Biochemist: A phenylalanine on a strand stands out at this site on the target, a peptidase propeptide and YPEB domain-containing protein from Gammaproteobacteria.

The target sequence is: MIRKALTIFTLLFLFQAPNALAHGGGHGPIDEGQARALAADVTHQFADSDPGLGFGTLAASWKEIDPEAVKMHVKGAGYYIVSLENKTEGKTLYILMSATGSVFDANFTGEFPKVK

The starting nanobody is: QVQLQESGGGLVQAGGSLTLSCAVSGLTGIPDAEGWFRQAPGKEREFVAAIALMIDKTYYTDSVKGRFTISRDNAKNTVFLQMNSLKPEDTAVYYCAAALKIQVWEISRPDKYDYWGQGTQVTVSS

A model of the two together, with the target as the first chain:
């Protein structure tokens, strides 16, 4: 069982390769499910290293966000804002991304003044 | 064929102003970012400014904040760098660049930009 699980884990790594998105035409729209998945992945990365957005490296509890706590906050013209509620920290992170899956900002207020 | 063409460089006295332009042609879609880098003799190419086109958000290196302004004319596919209060330390070749896909923590990294202009010289005399 464990050796078969390792084989499955290896195949999952291949499916998560960033090159699949690059081969997909480079700028195709993502749907809301993909936007939530990207936000969760990016939040996990923000707990590993400081993204330079003014809040430093996130606490390790941000790696443990319940998938049901990852919500579409705003679906705008050409962009998404995804919210991630962290009950451990008592905070909600808001991630601003393009409709093609590029993250441009994040904060704890959900307000992005330059968004059209 | 994608082309980025800079113009507006030249010789200017310290304290003066210049506006650089970069006409972008041949792209089939809207890039995530367009920006300006500069390279002084014997130095590495360094980030100056960028704009994230879909959300109209601008980014600047610390040494140019308050003096330089990046902007874009979407109808002309032209990005501008307004440079005010120029200093001899701003002397460099200025390159415009475009990134088809880029994340915000990568905005200052030249290796993340796909297309580059040939550069325009800016010389600030003391």
């Amino acid at each position: 069982m464990i050796r078969k699980a390792l084989t499955i884990f290896t195949l999952l790594f291949l499916f998560q390769a960033p090159n699949a998105l690059a081969h997909g035409g480079g700028h195709g729209p993502i749907d809301e499910g993909q936007a939530r998945a990207l936000a969760a992945d990016v939040t996990h990365q923000f707990a590993d290293s400081d993204p330079g957005l003014g809040f430093g490296t996130l606490a390790a509890s941000w790696k443990e966000i319940d998938p049901e706590a990852v919500k579409m906050h705003v679906k705008g013209a050409g962009y998404y804002i995804v919210s991630l509620e962290n009950k451990t920290e008592g905070k909600t992170l808001y991630i601003l991304m393009s409709a093609t899956g590029s993250v441009f900002d994040a904060n704890f207020t959900g307000e992005f003044p330059k968004v059209k | 064929q994608v082309q980025l063409q800079e113009s507006g460089g030249g010789l200017v006295q310290a304290g003066g102003s210049l506006t650089l332009s970069c006409a972008v042609s041949g792209l089939t879609g809207i890039p995530d970012a367009e920006g300006w880098f500069r390279q002084a003799p014997g130095k590495e190419r360094e980030f100056v400014a960028a704009i994230a086109l879909m959300i109209d958000k601008t980014y600047y290196t610390d040494s140019v904040k308050g003096r330089f302004t990046i902007s874009r004319d979407n109808a002309k596919n032209t990005v501008f760098l307004q440079m005010n209060s120029l200093k001899p330390e701003d002397t460099a070749v200025y390159y415009c660049a475009a990134a088809l896909k880029i994340q915000v923590w990568e905005i200052s990294r030249p290796d993340k930009y796909d297309y580059w202009g040939q550069g325009t010289q800016v010389t600030v005399s003391s």

How do they meet?

Structural biologist: All structures and outcomes here are computed predictions, with no assay behind them. Numbering is sequential along each chain, not by an antibody scheme. Binder D32, A52, I55 and V104 surround that phenylalanine, target F104, while binder W105 rests against target V42, F46, P51 and V103.

Biochemist: Is the binder mutant K101->E + P110->L worth pursuing?

Structural biologist: Yes, it is predicted to bind better and becomes the baseline. In CDR3, K101 hydrogen-bonds to the backbone of target T100; E101 bonds to T100 and also lies against target H27. Binder position 110 has no steady contact either way, and binder I55, K57 and Y59 lose contacts. Neither replacement can take the credit alone.

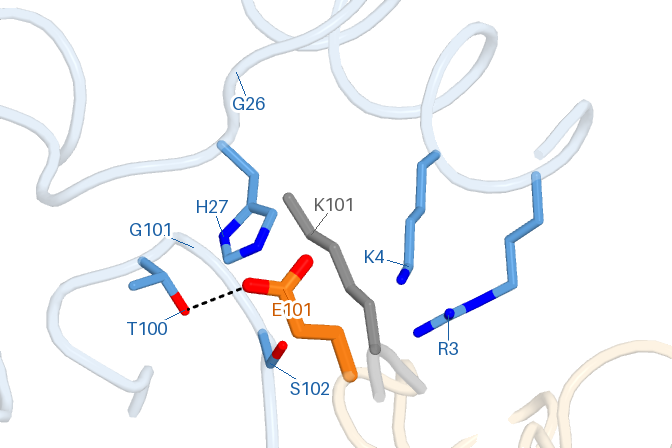
K101->E near target H27, T100 and S102, with the old side chain gray, the new one orange and target residues blue. Here and below, any dashes link polar atoms that lie close in one sampled model; the text counts only contacts that most of the models share.

Biochemist: Is D32->G + D56->F likely to hurt the interaction?

Structural biologist: Yes, predicted binding is far worse. In CDR1, D32 hydrogen-bonds to target S102 and leans on target F104, whereas glycine hardly reaches them. In CDR2, D56 grazes target K114 and K116, and phenylalanine finds no lasting partner. Losing D32 is the likelier cause, though it isn't isolated.

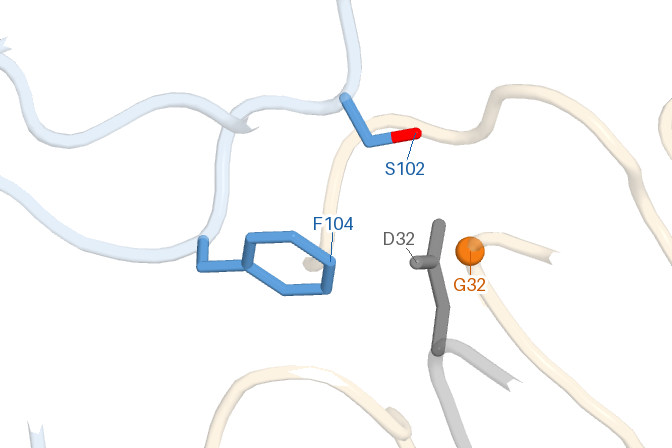
D32->G beside target S102 and F104.

Biochemist: Is Q103->T a stronger binder than the baseline?

Structural biologist: No, it is modelled as equivalent and isn't kept. This CDR3 glutamine hydrogen-bonds to the backbone of target G101 and V103. Threonine retains the V103 bond and packs there, perhaps offsetting the lost G101 bond and the packing that binder V104 gives up.

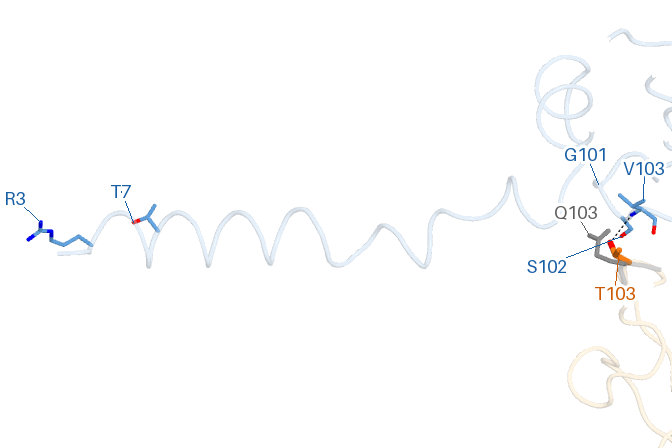
Q103->T beside target G101, S102 and V103.

Biochemist: Is binding impaired by Q103->N?

Structural biologist: Not at all; predicted binding is enhanced, and this becomes the baseline. Asparagine keeps the bond to target V103's backbone but lets go of target G101 and S102. Binder W105 gains contact with target P51, while binder V104 stops packing against target V103. The shorter amide may fit more comfortably, but the contacts don't clearly explain the gain.

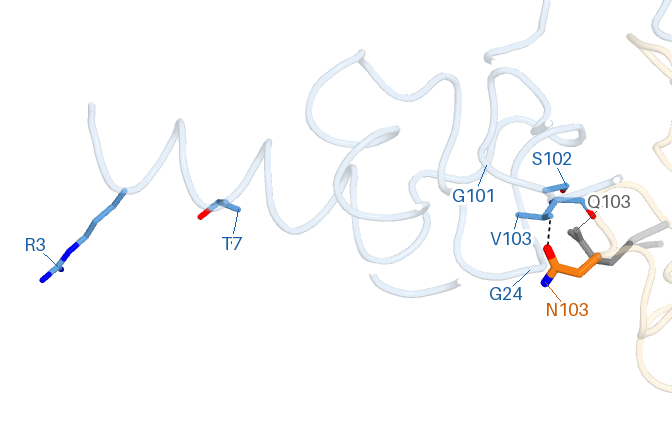
Q103->N beside target G101, S102 and V103.

Biochemist: Is R109->L worth pursuing?

Structural biologist: Not for binding, which is predicted to be unchanged, so R109 stays. Neither side chain at this CDR3 position steadily touches the target. A salt bridge between binder D56 and target K116 disappears without evident cost.

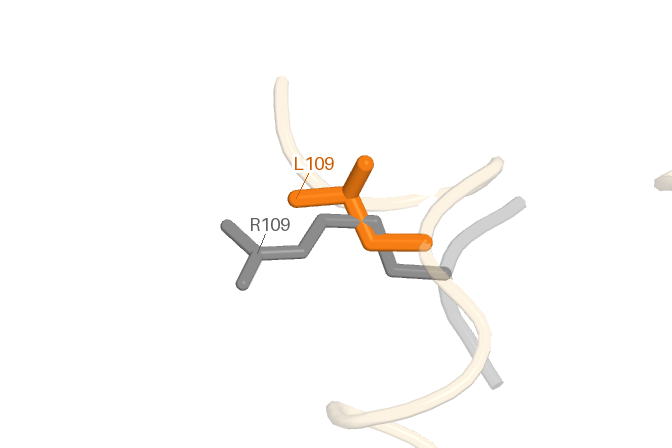
R109->L, with no target residue close enough to draw.

Biochemist: Would A52->L hurt the interaction?

Structural biologist: No, it is expected to help, and it joins the baseline. By this stage the CDR2 alanine has no steady contact, while leucine reaches target F104 and the binder shifts position. A longer nonpolar side chain plausibly covers the aromatic ring better.

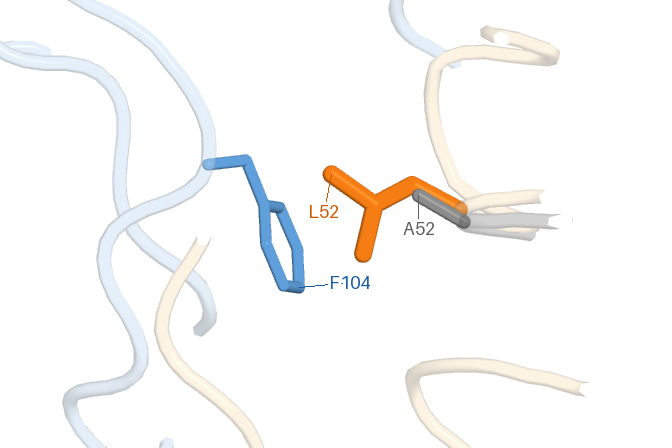
A52->L beside target F104.

Biochemist: Does V104->L bind more strongly than that baseline?

Structural biologist: No, the prediction is equivalent, so valine stays. Binder V104 nestles against target L53 and F104 and forms a backbone-to-backbone hydrogen bond with target V103. Leucine preserves all this in a shifted pose and adds packing against V103, so valine apparently supplies enough bulk already.

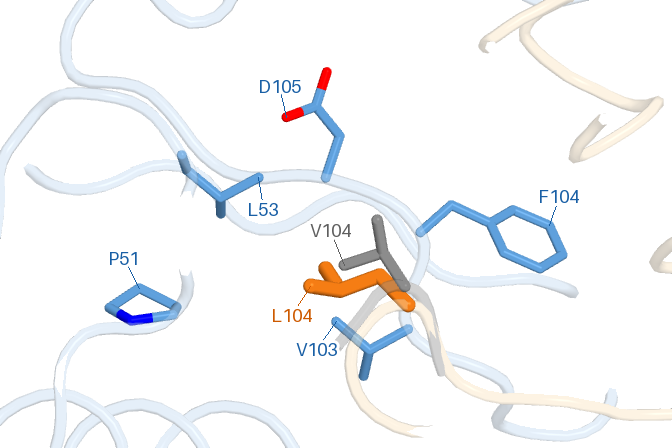
V104->L among target L53, V103 and F104.

Biochemist: Is binding impaired by M54->L + N103->Q?

Structural biologist: Yes, it is impaired in the prediction, and both are dropped. In CDR2, M54 touches target Y79, F104 and V115, and its backbone bonds to that of target K116. Leucine retains only the F104 contact, perhaps because a branched chain lacks methionine's flexible reach. Glutamine still bonds to target V103, but it undoes an earlier gain, so either replacement could be responsible.

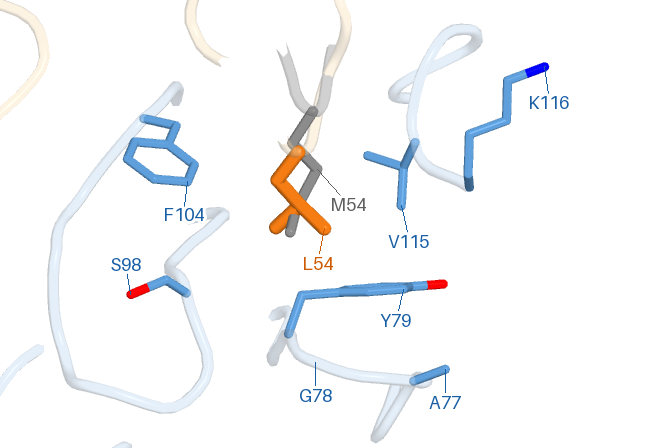
M54->L among target Y79, F104, V115 and K116.

Biochemist: Is D32->R + N103->T worth pursuing?

Structural biologist: No, it is predicted to bind far worse. Arginine stays against target F104 but hydrogen-bonds to target T100 instead of S102, and the binder moves. Threonine keeps the bond to target V103's backbone. A long, positive side chain may suit the aspartate's place poorly, although giving up asparagine probably costs something too.

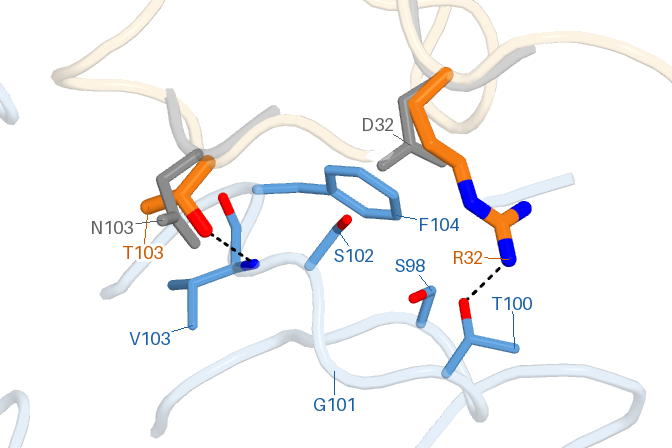
D32->R + N103->T near target T100, S102, V103 and F104.

Biochemist: Is L100->I + N103->K likely to hurt?

Structural biologist: Yes, computed binding is worse, so the baseline stands. Binder position 100 makes no steady contact with either side chain. Lysine loses asparagine's bond to the backbone of target V103 and merely brushes that residue as the pose changes. That is a plausible cause, though the pair doesn't prove it.

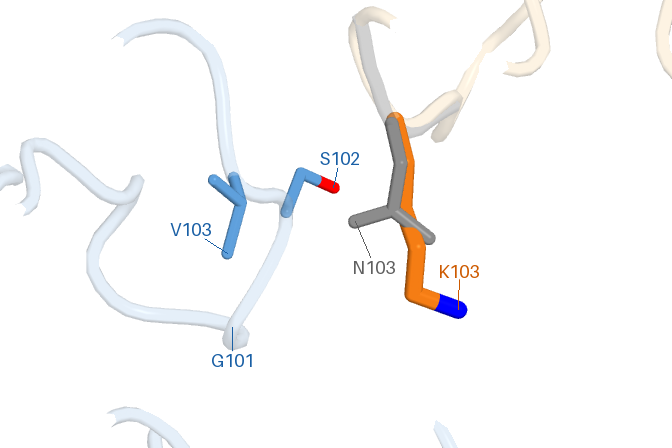
N103->K beside target G101, S102 and V103.

Biochemist: Is V104->Y a stronger binder than the baseline?

Structural biologist: No, it is computed to be equivalent and isn't adopted. Tyrosine keeps valine's contacts, adds packing against target F46 and V103, and hydrogen-bonds to target P51's backbone. However, the pose shifts and binder W105 loses contact with F46, so the ring may partly be taking over its neighbour's job.

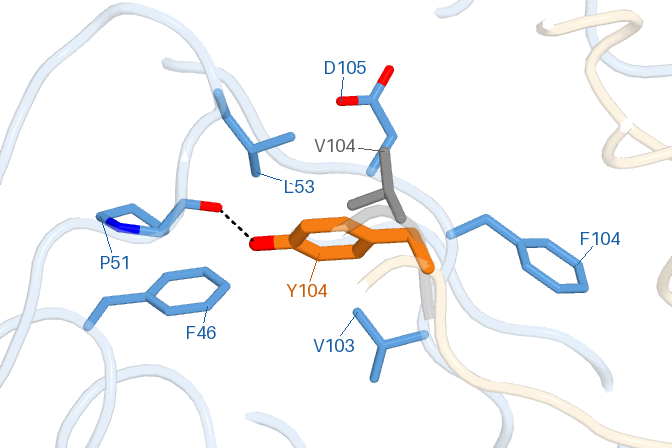
V104->Y among target F46, P51, L53, V103 and F104.

Biochemist: Does E101->N impair binding?

Structural biologist: No, predicted binding is preserved, and the baseline keeps E101. Asparagine hydrogen-bonds to target H27 and T100 as glutamate does, though it no longer packs against H27. A negative charge therefore seems unnecessary here.

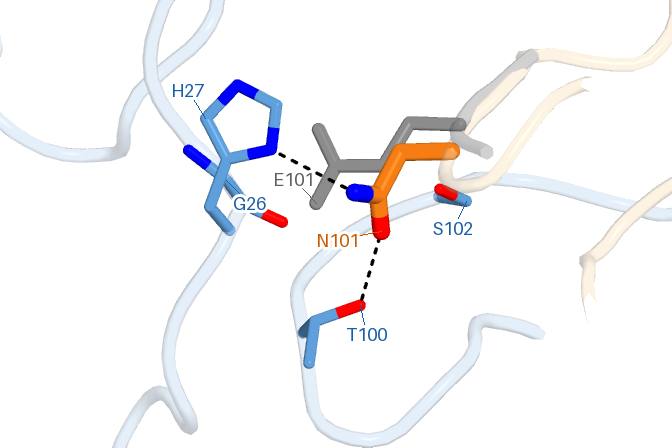
E101->N near target H27 and T100.

Biochemist: Is Y59->L worth pursuing?

Structural biologist: Not for binding; the prediction is about the same, and tyrosine stays. This CDR2 residue only skims target F104, and leucine has no steady contact. The binder resettles, bringing its M54 against target S98 with no clear benefit.

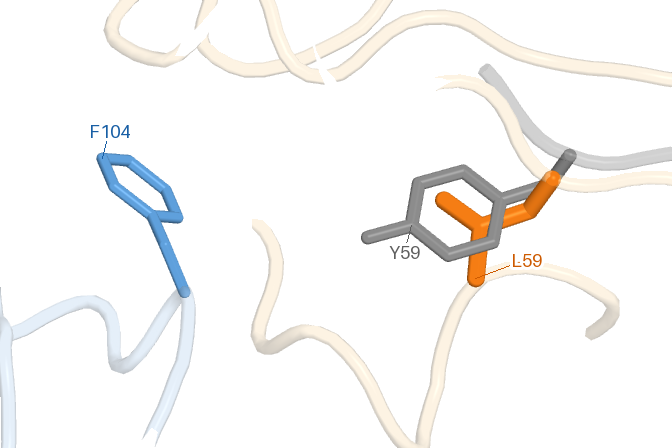
Y59->L near target F104.

Biochemist: Would going back with E101->K hurt the interaction?

Structural biologist: No, it is expected to stay about the same, and E101 remains. Lysine loses target H27 but bonds to the backbone of target T100 in an altered pose. Tolerance of the opposite charge cautions against crediting glutamate for the earlier paired gain, though the surrounding design has since changed.

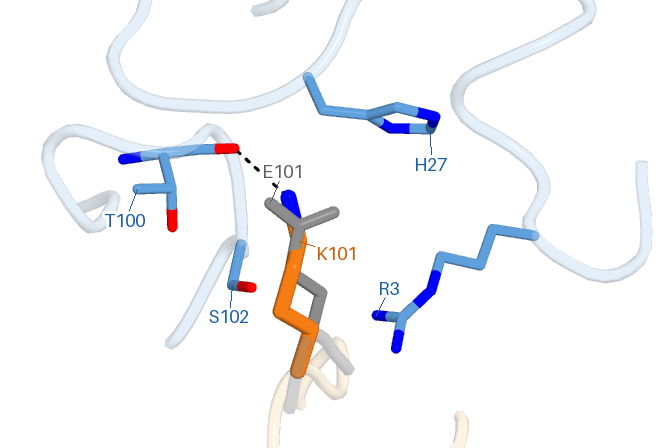
E101->K near target H27, T100 and S102.

Biochemist: Is L100->A + I102->T stronger than the baseline?

Structural biologist: No, it is predicted to be equivalent, and neither is kept. Binder position 100 still has no steady contact, and isoleucine and threonine alike only graze target S102, V103 and F104. The pose shifts, but these CDR3 side chains seem to contribute little.

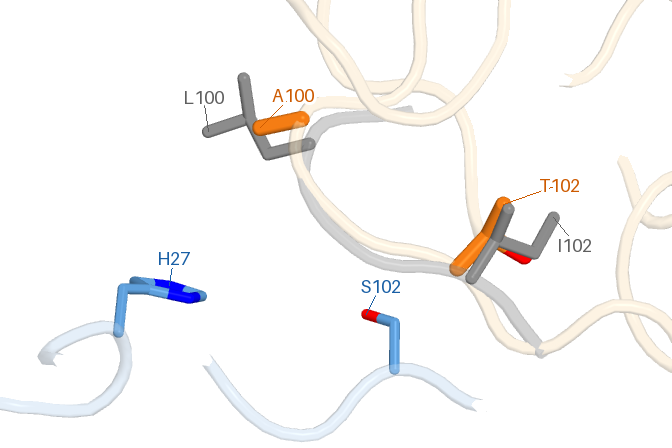
L100->A + I102->T near target H27 and S102.

Biochemist: Which design comes out best overall?

Structural biologist: The one carrying A52->L + K101->E + Q103->N + P110->L. It is predicted to bind far better than the start, and its interface is modelled with confidence.

Its sequence is: QVQLQESGGGLVQAGGSLTLSCAVSGLTGIPDAEGWFRQAPGKEREFVAAILLMIDKTYYTDSVKGRFTISRDNAKNTVFLQMNSLKPEDTAVYYCAAALEINVWEISRLDKYDYWGQGTQVTVSS

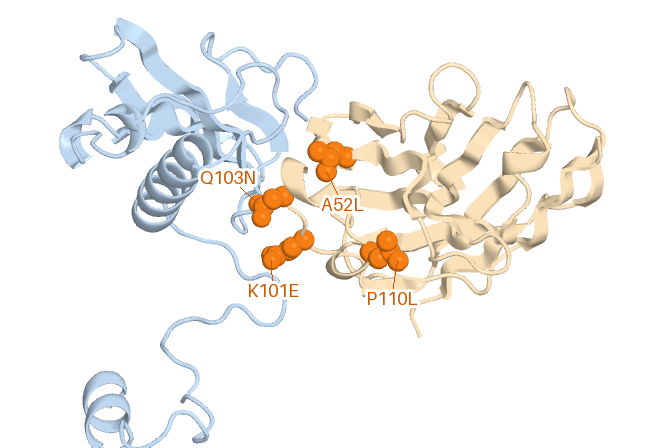
The whole final complex, with the target pale blue, the binder pale orange and side chains that differ from the start as orange spheres.

Biochemist: What does this target want from a binder?

Structural biologist: The predictions favor nonpolar cover around target F104, supplied by binder L52, M54, I55 and V104, with binder W105 against target V42, F46 and V103. Leucine does better than alanine at binder position 52, while extra bulk at 104 brings no clear gain.

They also favor short polar side chains alongside that patch: binder D32 bonding to target S102, and binder N103 to the backbone of target V103. Binder position 101 accepts glutamate, asparagine or lysine, each bonding to target T100. The replacements at binder 59 and 109, and the pair at 100 and 102, make little difference, and L110's contribution is unresolved.

They argue against glycine or arginine at binder 32, leucine at 54 and lysine at 103, though each of those warnings comes from a paired mutant. At 103, glutamine and threonine also trail asparagine.